Q: A phenylalanine sits on a helix of the target, flanked by glutamates. What protein is this, and what faces it?

A: It is an integrase from Paracoccaceae, possibly a single domain, and the binder is a nanobody. All structures and binding outcomes here are computed predictions, with nothing measured at the bench.

Q: These are the sequences, each numbered consecutively, with no antibody numbering scheme.

Target: MTKLNDSQLRKLKPTEKTQKIGDGLGLTFVLKPNGSRYWHFNYRWYGKQRTISFGTYPETSLKSARDQRTEAREFLAQKIDPSAERKNSNLAAREAEIAKVRADVHLEELNAD

Starting nanobody: QVQLVESGGGLVQPGRSLRLSCAASGYDISKKASAWYRQAPGKQRELVASIWRSGLKLYADSVKGRFTISRDNGKNTVYLQMNSLKPEDTAVYYCNVDRGKYWGQGTQVTVSS

The predicted pose of the binder on its target:
Amino acid sequence: MTKLNDSQLRKLKPTEKTQKIGDGLGLTFVLKPNGSRYWHFNYRWYGKQRTISFGTYPETSLKSARDQRTEAREFLAQKIDPSAERKNSNLAAREAEIAKVRADVHLEELNAD
Amino acid sequence: QVQLVESGGGLVQPGRSLRLSCAASGYDISKKASAWYRQAPGKQRELVASIWRSGLKLYADSVKGRFTISRDNGKNTVYLQMNSLKPEDTAVYYCNVDRGKYWGQGTQVTVSS
């Protein structure tokens, strides 16, 4: 994969179609026809495609977007959905993770001294 | 011996505001993500808001524009400002740090006329 740099990002111009340019490991720069520029983090969650917005460019810099990609991938490594909104396809995974966390909290309360 | 103590819950009328606090001890909240979850009677616990190590804030669609998560690292405290409260916001609210690892005991929020 080709890594982005700020020169490339500044030189991109809008077209009639949305342009999506990857920086690898799920991070994508999005340029809309209306000139809107922003960052997406794309990932799969139990077979479903999911997307988080990391905000607009240049308010979210390339460095900041990469740092946020790293943090999102830390969530995924722990099998925790980094996104706040997931209803149907993610329900079983969220329930299992929440139940595990609740069990750990209960154990801590019983053993707290 | 990590402890999270939520406060700020209560009974309020629709349209009013509450501010929840989660004071942490035995854990430095600047190191990992923090979050607020809620659970209404007969419903599954759901993520309301999270604030990442990077400062990225994410919200459930149902609270976006009304709730604000924040933290004060100097006070080791996470906050949830809840504006324009609705009856459907009624739930026990739980503080969580370290991506599901540590949980508070919860604080009740009731929105009723």

How do they meet?

A: That phenylalanine, the target's Phe75, touches the binder's Ala33 in CDR1, Trp52 in CDR2 and Arg99 in CDR3. Trp52 also lies against the target's Ile52, Phe54, Glu71, Ala72 and Pro82. The binder's Arg53 and Ser54 hydrogen-bond to the target's Glu71, and both arginines form salt bridges with its Glu74.

Q: What happens with Arg99 to Gly and Tyr102 to Phe, in the binder's CDR3?

A: Predicted binding is far weaker, and the candidate has no reliable pose. Glycine lacks the side chain that reaches the target's Glu74, Phe75 and Gln78. That is a plausible cause, since Tyr102 has no steady target contact, but the substitutions are not separated.

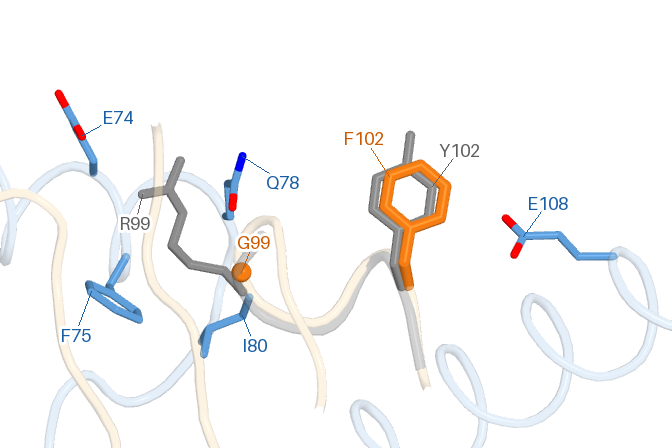
Arg99 to Gly and Tyr102 to Phe are overlaid on the earlier pose near the target's Glu74, Phe75 and Gln78, with old side chains gray, new ones orange and target residues blue. The close-ups each come from a single predicted structure, whose polar contacts are dashed; only those that persist from model to model count as bonds in the text.

Q: And Ser54 to Gly in CDR2, with Tyr102 to Asn?

A: This candidate is predicted to bind far worse, with no trustworthy placement. The binder's Ser54 holds the target's Glu71 through both backbone and hydroxyl. Glycine removes the hydroxyl and may loosen the loop.

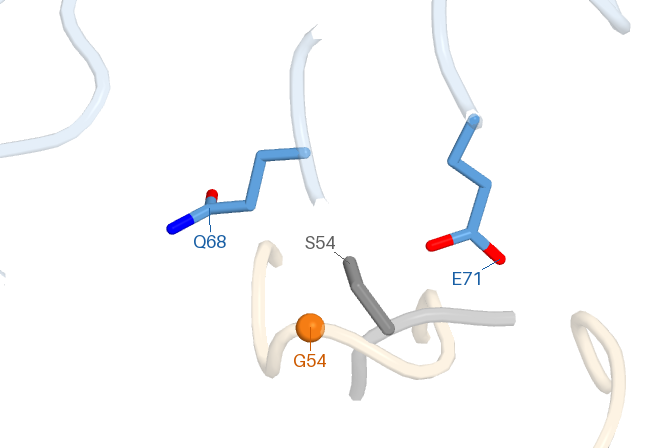
Ser54 to Gly is shown beside the target's Gln68 and Glu71.

Q: What about Arg99 to Gln with its neighbour Gly100 to Tyr?

A: Predicted binding is about the same, so the starting design stays. In a shifted pose, glutamine loses the salt bridge to the target's Glu74 but keeps its Phe75 and Gln78, and both new residues touch its Ile80. The added contact may offset the lost charge.

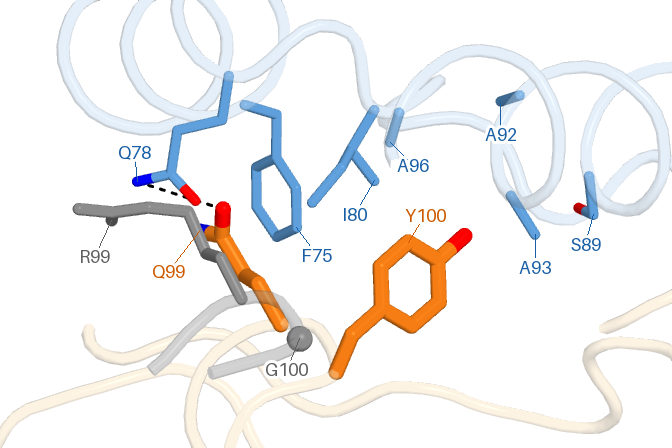
Arg99 to Gln and Gly100 to Tyr appear with the target's Phe75, Gln78 and Ile80.

Q: How does Leu56 to Ile in CDR2 fare, alongside Tyr102 to Asp?

A: It is predicted to bind far worse, and its pose is uncertain. The binder's Leu56 rests on the target's Phe54 and Gln68. Isoleucine branches nearer the backbone and may fit poorly there, though the aspartate could also be responsible.

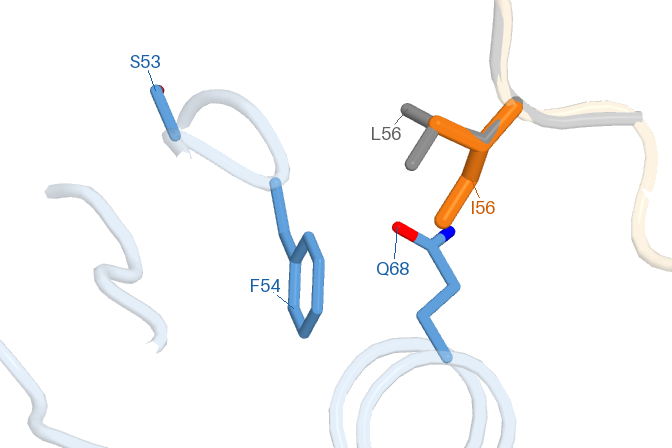
Leu56 to Ile is laid onto the earlier pose by the target's Ser53, Phe54 and Gln68.

Q: Further along CDR2, what of Leu58 to Gln and Tyr59 to Phe?

A: Predicted binding is weaker. Glutamine leaves the target's Ile52 for its Ser83 and Ala84, and hydrogen-bonds to its Pro82 backbone. The pose shifts, and the binder's Trp52 also loses the target's Ile52, while position 59 stays marginal. The new hydrogen bond apparently does not repay the rearrangement.

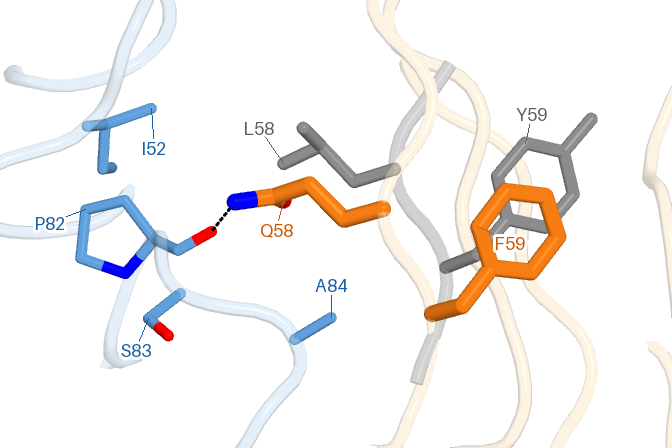
Leu58 to Gln and Tyr59 to Phe are drawn with the target's Ile52, Pro82, Ser83 and Ala84.

Q: Suppose Arg53 goes to Ser in CDR2, and Tyr102 to Ala?

A: The candidate is predicted to bind much worse, with no dependable pose. The binder's Arg53 lies along the target's Glu71 and pairs with its Glu74. Serine has neither the reach nor the charge, which may contribute.

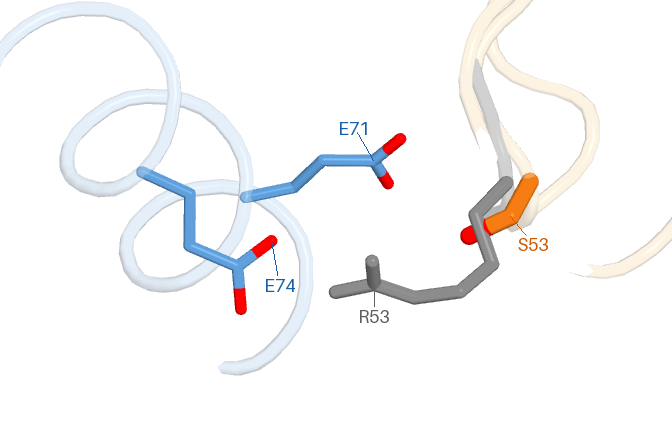
Arg53 to Ser is superimposed on the earlier pose near the target's Glu71 and Glu74.

Q: What do Leu58 to Gly and Tyr59 to Lys do?

A: Predicted binding is essentially unchanged, and the starting design remains the best design so far. The contact with the target's Ile52 disappears, and both new residues only graze its Arg86. Because the nanobody adopts a different pose, this says little about their role in the original one.

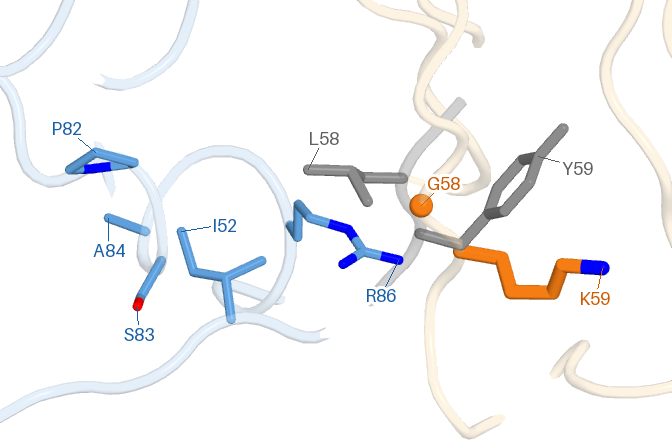
Leu58 to Gly and Tyr59 to Lys are seen with the target's Ile52, Ala84 and Arg86.

Q: And Ser54 to Asn with Tyr102 to Leu?

A: Predicted binding is far weaker, and no clear pose emerges. Asparagine can donate hydrogen bonds, but may not place them where serine's hydroxyl meets the target's Glu71. The substitution at binder position 102 clouds that reading.

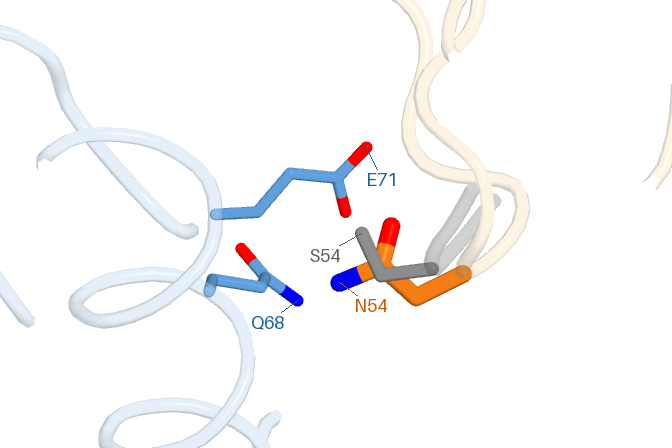
Ser54 to Asn is overlaid on the earlier pose beside the target's Gln68 and Glu71.

Q: What follows from Ala33 to Tyr in CDR1 and Trp52 to Asn in CDR2?

A: This pair is predicted to bind far worse, leaving the placement unresolved. Asparagine cannot cover the largely nonpolar patch under the tryptophan, and tyrosine may crowd the target's Phe75, which alanine already touches. Either could suffice.

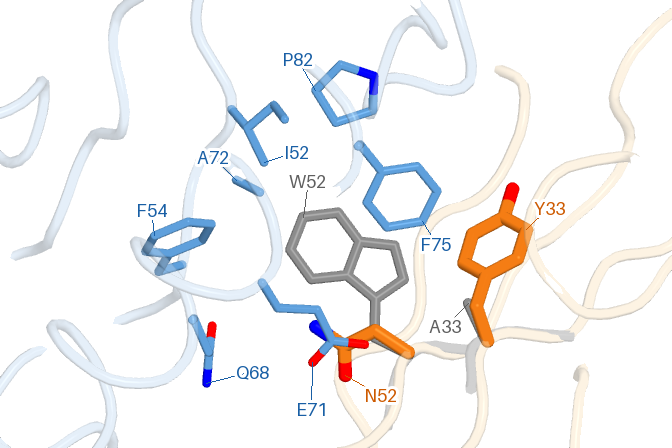
Ala33 to Tyr and Trp52 to Asn are laid onto the earlier pose among the target's Phe54, Ala72, Phe75 and Pro82.

Q: How about Tyr59 to Asp with Tyr102 to Asn?

A: Predicted binding holds about level, so neither is kept. The pose shifts, and neither new residue contacts the target steadily. Since asparagine at binder position 102 is tolerated here, Ser54 to Gly looks the likelier cause of the earlier loss when those two were paired.

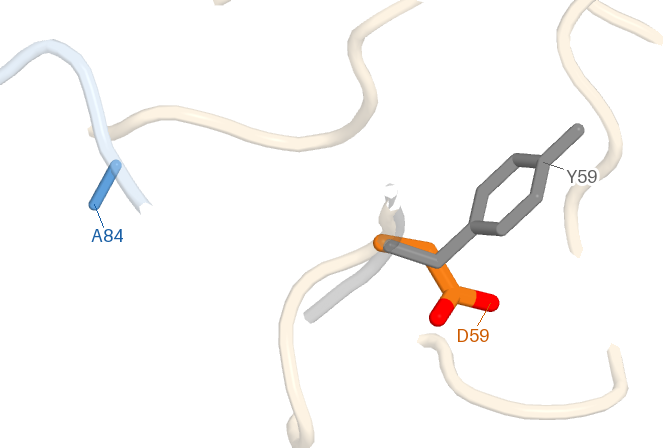
Tyr59 to Asp is shown near the target's Ala84.

Q: What comes of Arg53 to Lys and Arg99 to Tyr?

A: The candidate is predicted to bind better and becomes the best design so far. Tyrosine lies against the target's Glu71, Glu74 and Phe75 and hydrogen-bonds to Glu71, while lysine keeps only the backbone bond to that glutamate. As the pose shifts, the binder's Trp52 trades the target's Ile52 for Gln68. Both arginine salt bridges are gone, so a ring with a polar tip may suit this helix, though the credit is shared.

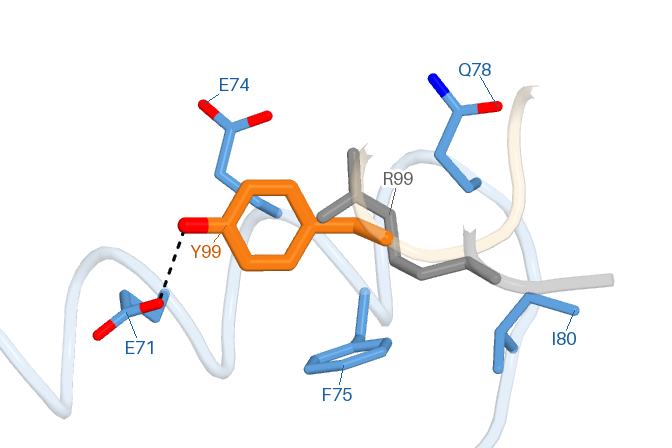
Arg99 to Tyr appears with the target's Glu71, Glu74, Phe75 and Gln78.

Q: From there, what about Lys53 back to Arg, with Tyr99 to Ile?

A: Predicted binding is weaker. Arginine and the binder's Lys32 both pair with the target's Glu74, but isoleucine reaches only its Phe75 and Ile80. In the shifted pose, the binder's Tyr99 and Ser54 hydrogen bonds to Glu71 are lost, and they seem to matter more than the added salt bridges.

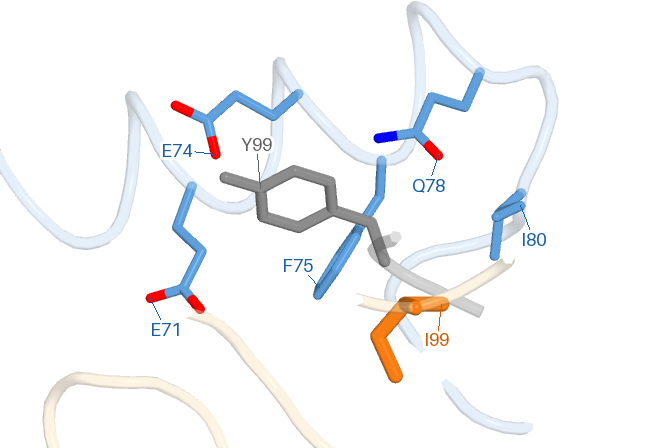
Tyr99 to Ile is drawn with the target's Glu71, Glu74, Phe75 and Ile80.

Q: And Leu56 to Phe with Leu58 to Tyr?

A: Predicted binding is stronger, and both are carried forward. Phenylalanine keeps the target's Phe54 and Gln68 and takes over its Ile52. Tyrosine moves onto the target's Ser83 and Ala84, hydrogen-bonding to the Ala84 backbone, while the binder's framework Asp61 gains a salt bridge with the target's Arg86. Together the rings appear to cover strand and loop more fully than the leucines.

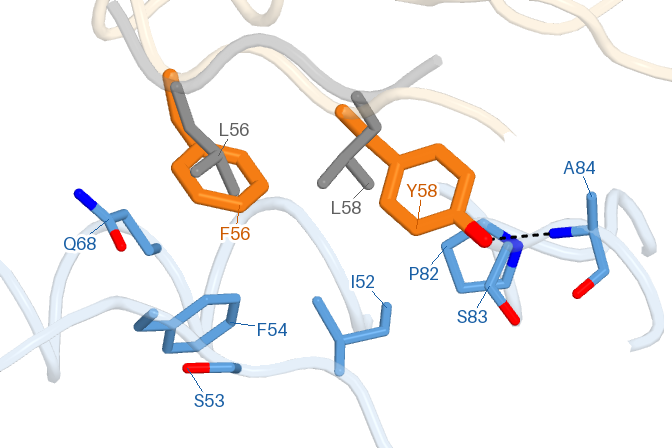
Leu56 to Phe and Leu58 to Tyr are seen with the target's Ile52, Phe54, Gln68, Ser83 and Ala84.

Q: What is the effect of Ala33 to Ile and Gly100 to Lys?

A: The candidate is predicted to bind far worse and lacks a credible pose. The binder's Gly100 only brushes the target's Ile80, whereas Ala33 sits against its Phe75. As with tyrosine at position 33, crowding is plausible, but the lysine may contribute.

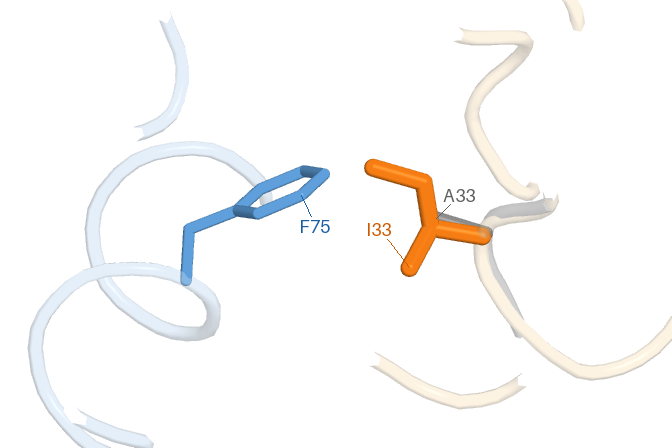
Ala33 to Ile is superimposed on the earlier pose next to the target's Phe75.

Q: What about Ser54 to Thr and Lys57 to Leu, both in CDR2?

A: This candidate is predicted to bind better and is now the best design so far. Threonine preserves both kinds of hydrogen bond to the target's Glu71 and adds contact with its Asp67 and Gln68, probably through the extra methyl group. The binder's Lys53 also gains a salt bridge with the target's Glu74. Position 57 has no steady contact before or after, so threonine is the likelier contributor.

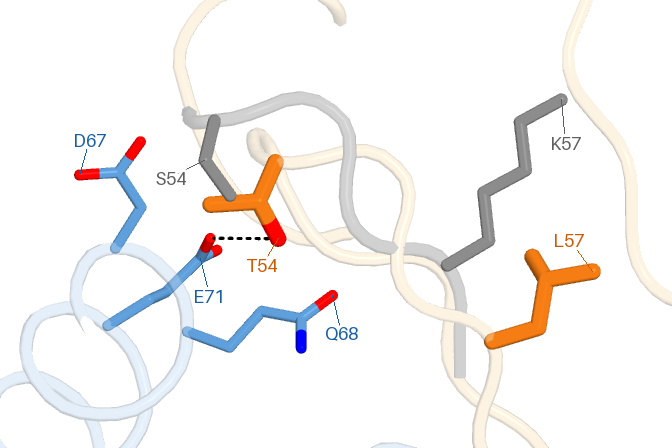
Ser54 to Thr and Lys57 to Leu are shown with the target's Asp67, Gln68 and Glu71.

Q: And Thr54 to His with Tyr58 back to Leu?

A: Predicted binding is far weaker. Histidine keeps the backbone bond to the target's Glu71 but loses the side-chain one, and leucine cannot hydrogen-bond to the target's Ala84 as tyrosine does. The binder's Lys32 and Lys53 also lose the target's Glu74, so the damage seems spread across the interface.

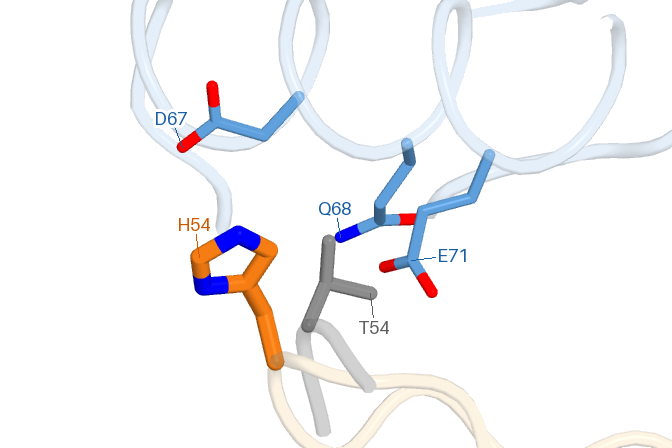
Thr54 to His appears beside the target's Asp67, Gln68 and Glu71.

Q: How do Trp52 to Tyr and Lys53 to Ser fare?

A: The pair is predicted to bind much worse, with no settled pose. Tyrosine is aromatic but may be too narrow to span the target's Phe54, Phe75 and Pro82, and serine gives up the salt bridge to its Glu74.

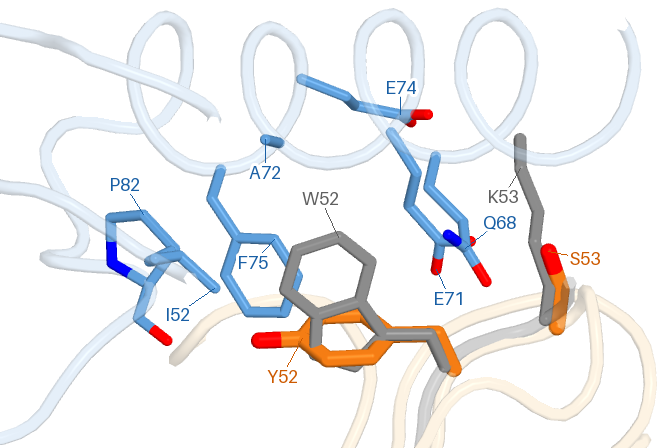
Trp52 to Tyr and Lys53 to Ser are overlaid on the earlier pose near the target's Glu71, Glu74, Phe75 and Pro82.

Q: And Trp52 to Ile with Thr54 back to Ser?

A: Predicted binding is far weaker, and the placement is unreliable. Serine at binder position 54 supports a clear pose in earlier designs, so suspicion falls on the isoleucine, which is nonpolar but lacks tryptophan's broad, flat face.

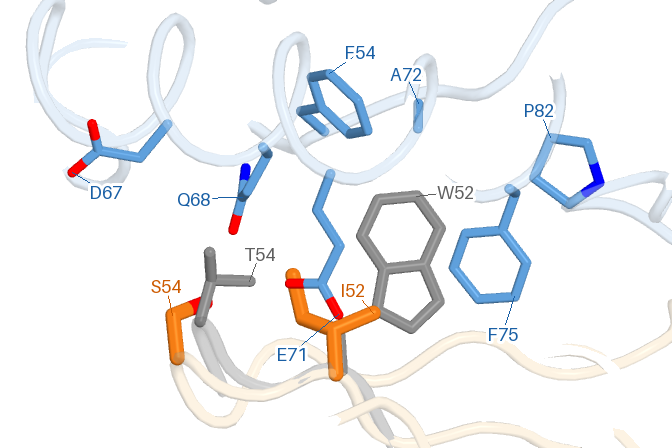
Trp52 to Ile and Thr54 to Ser are laid onto the earlier pose among the target's Phe54, Glu71, Phe75 and Pro82.

Q: Which design comes out best overall?

A: The one combining Arg53 to Lys, Ser54 to Thr, Leu56 to Phe, Lys57 to Leu, Leu58 to Tyr and Arg99 to Tyr. It is predicted to bind far better than the start, with a confidently modelled interface.

Final nanobody: QVQLVESGGGLVQPGRSLRLSCAASGYDISKKASAWYRQAPGKQRELVASIWKTGFLYYADSVKGRFTISRDNGKNTVYLQMNSLKPEDTAVYYCNVDYGKYWGQGTQVTVSS

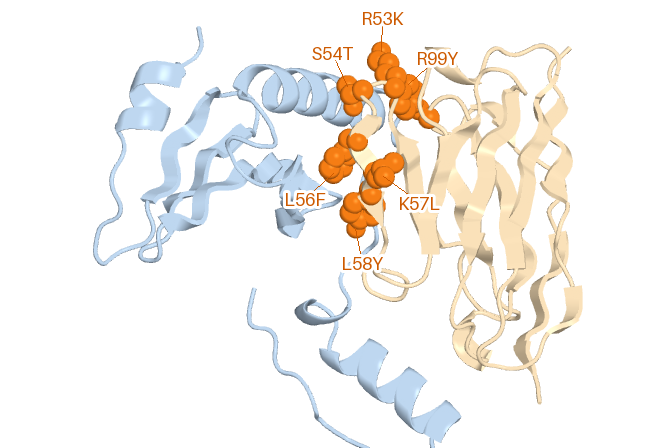
The whole final complex shows the target in pale blue and the binder in pale orange, with side chains that differ from the start as orange spheres.

Q: What does this target want from a binder?

A: The predictions favor tryptophan at binder position 52, covering the patch around the target's Phe54, Ala72, Phe75 and Pro82, with a small alanine at 33 beside Phe75. For the target's Glu71, they favor hydroxyl donors: threonine at binder position 54 and tyrosine at 99. Lysines at binder positions 32 and 53 complement the target's Glu74. Phenylalanine at binder position 56 covers the target's strand, while tyrosine at 58 and aspartate at 61 engage its loop from Ser83 to Arg86.

They argue against shrinking the binder's Trp52, enlarging Ala33, cutting position 53 to serine or 99 to glycine, dropping the hydroxyl at 54, and trading hydrogen bonds to the target's Glu71 for extra salt bridges. Because the substitutions come in pairs, each single-position preference remains an inference.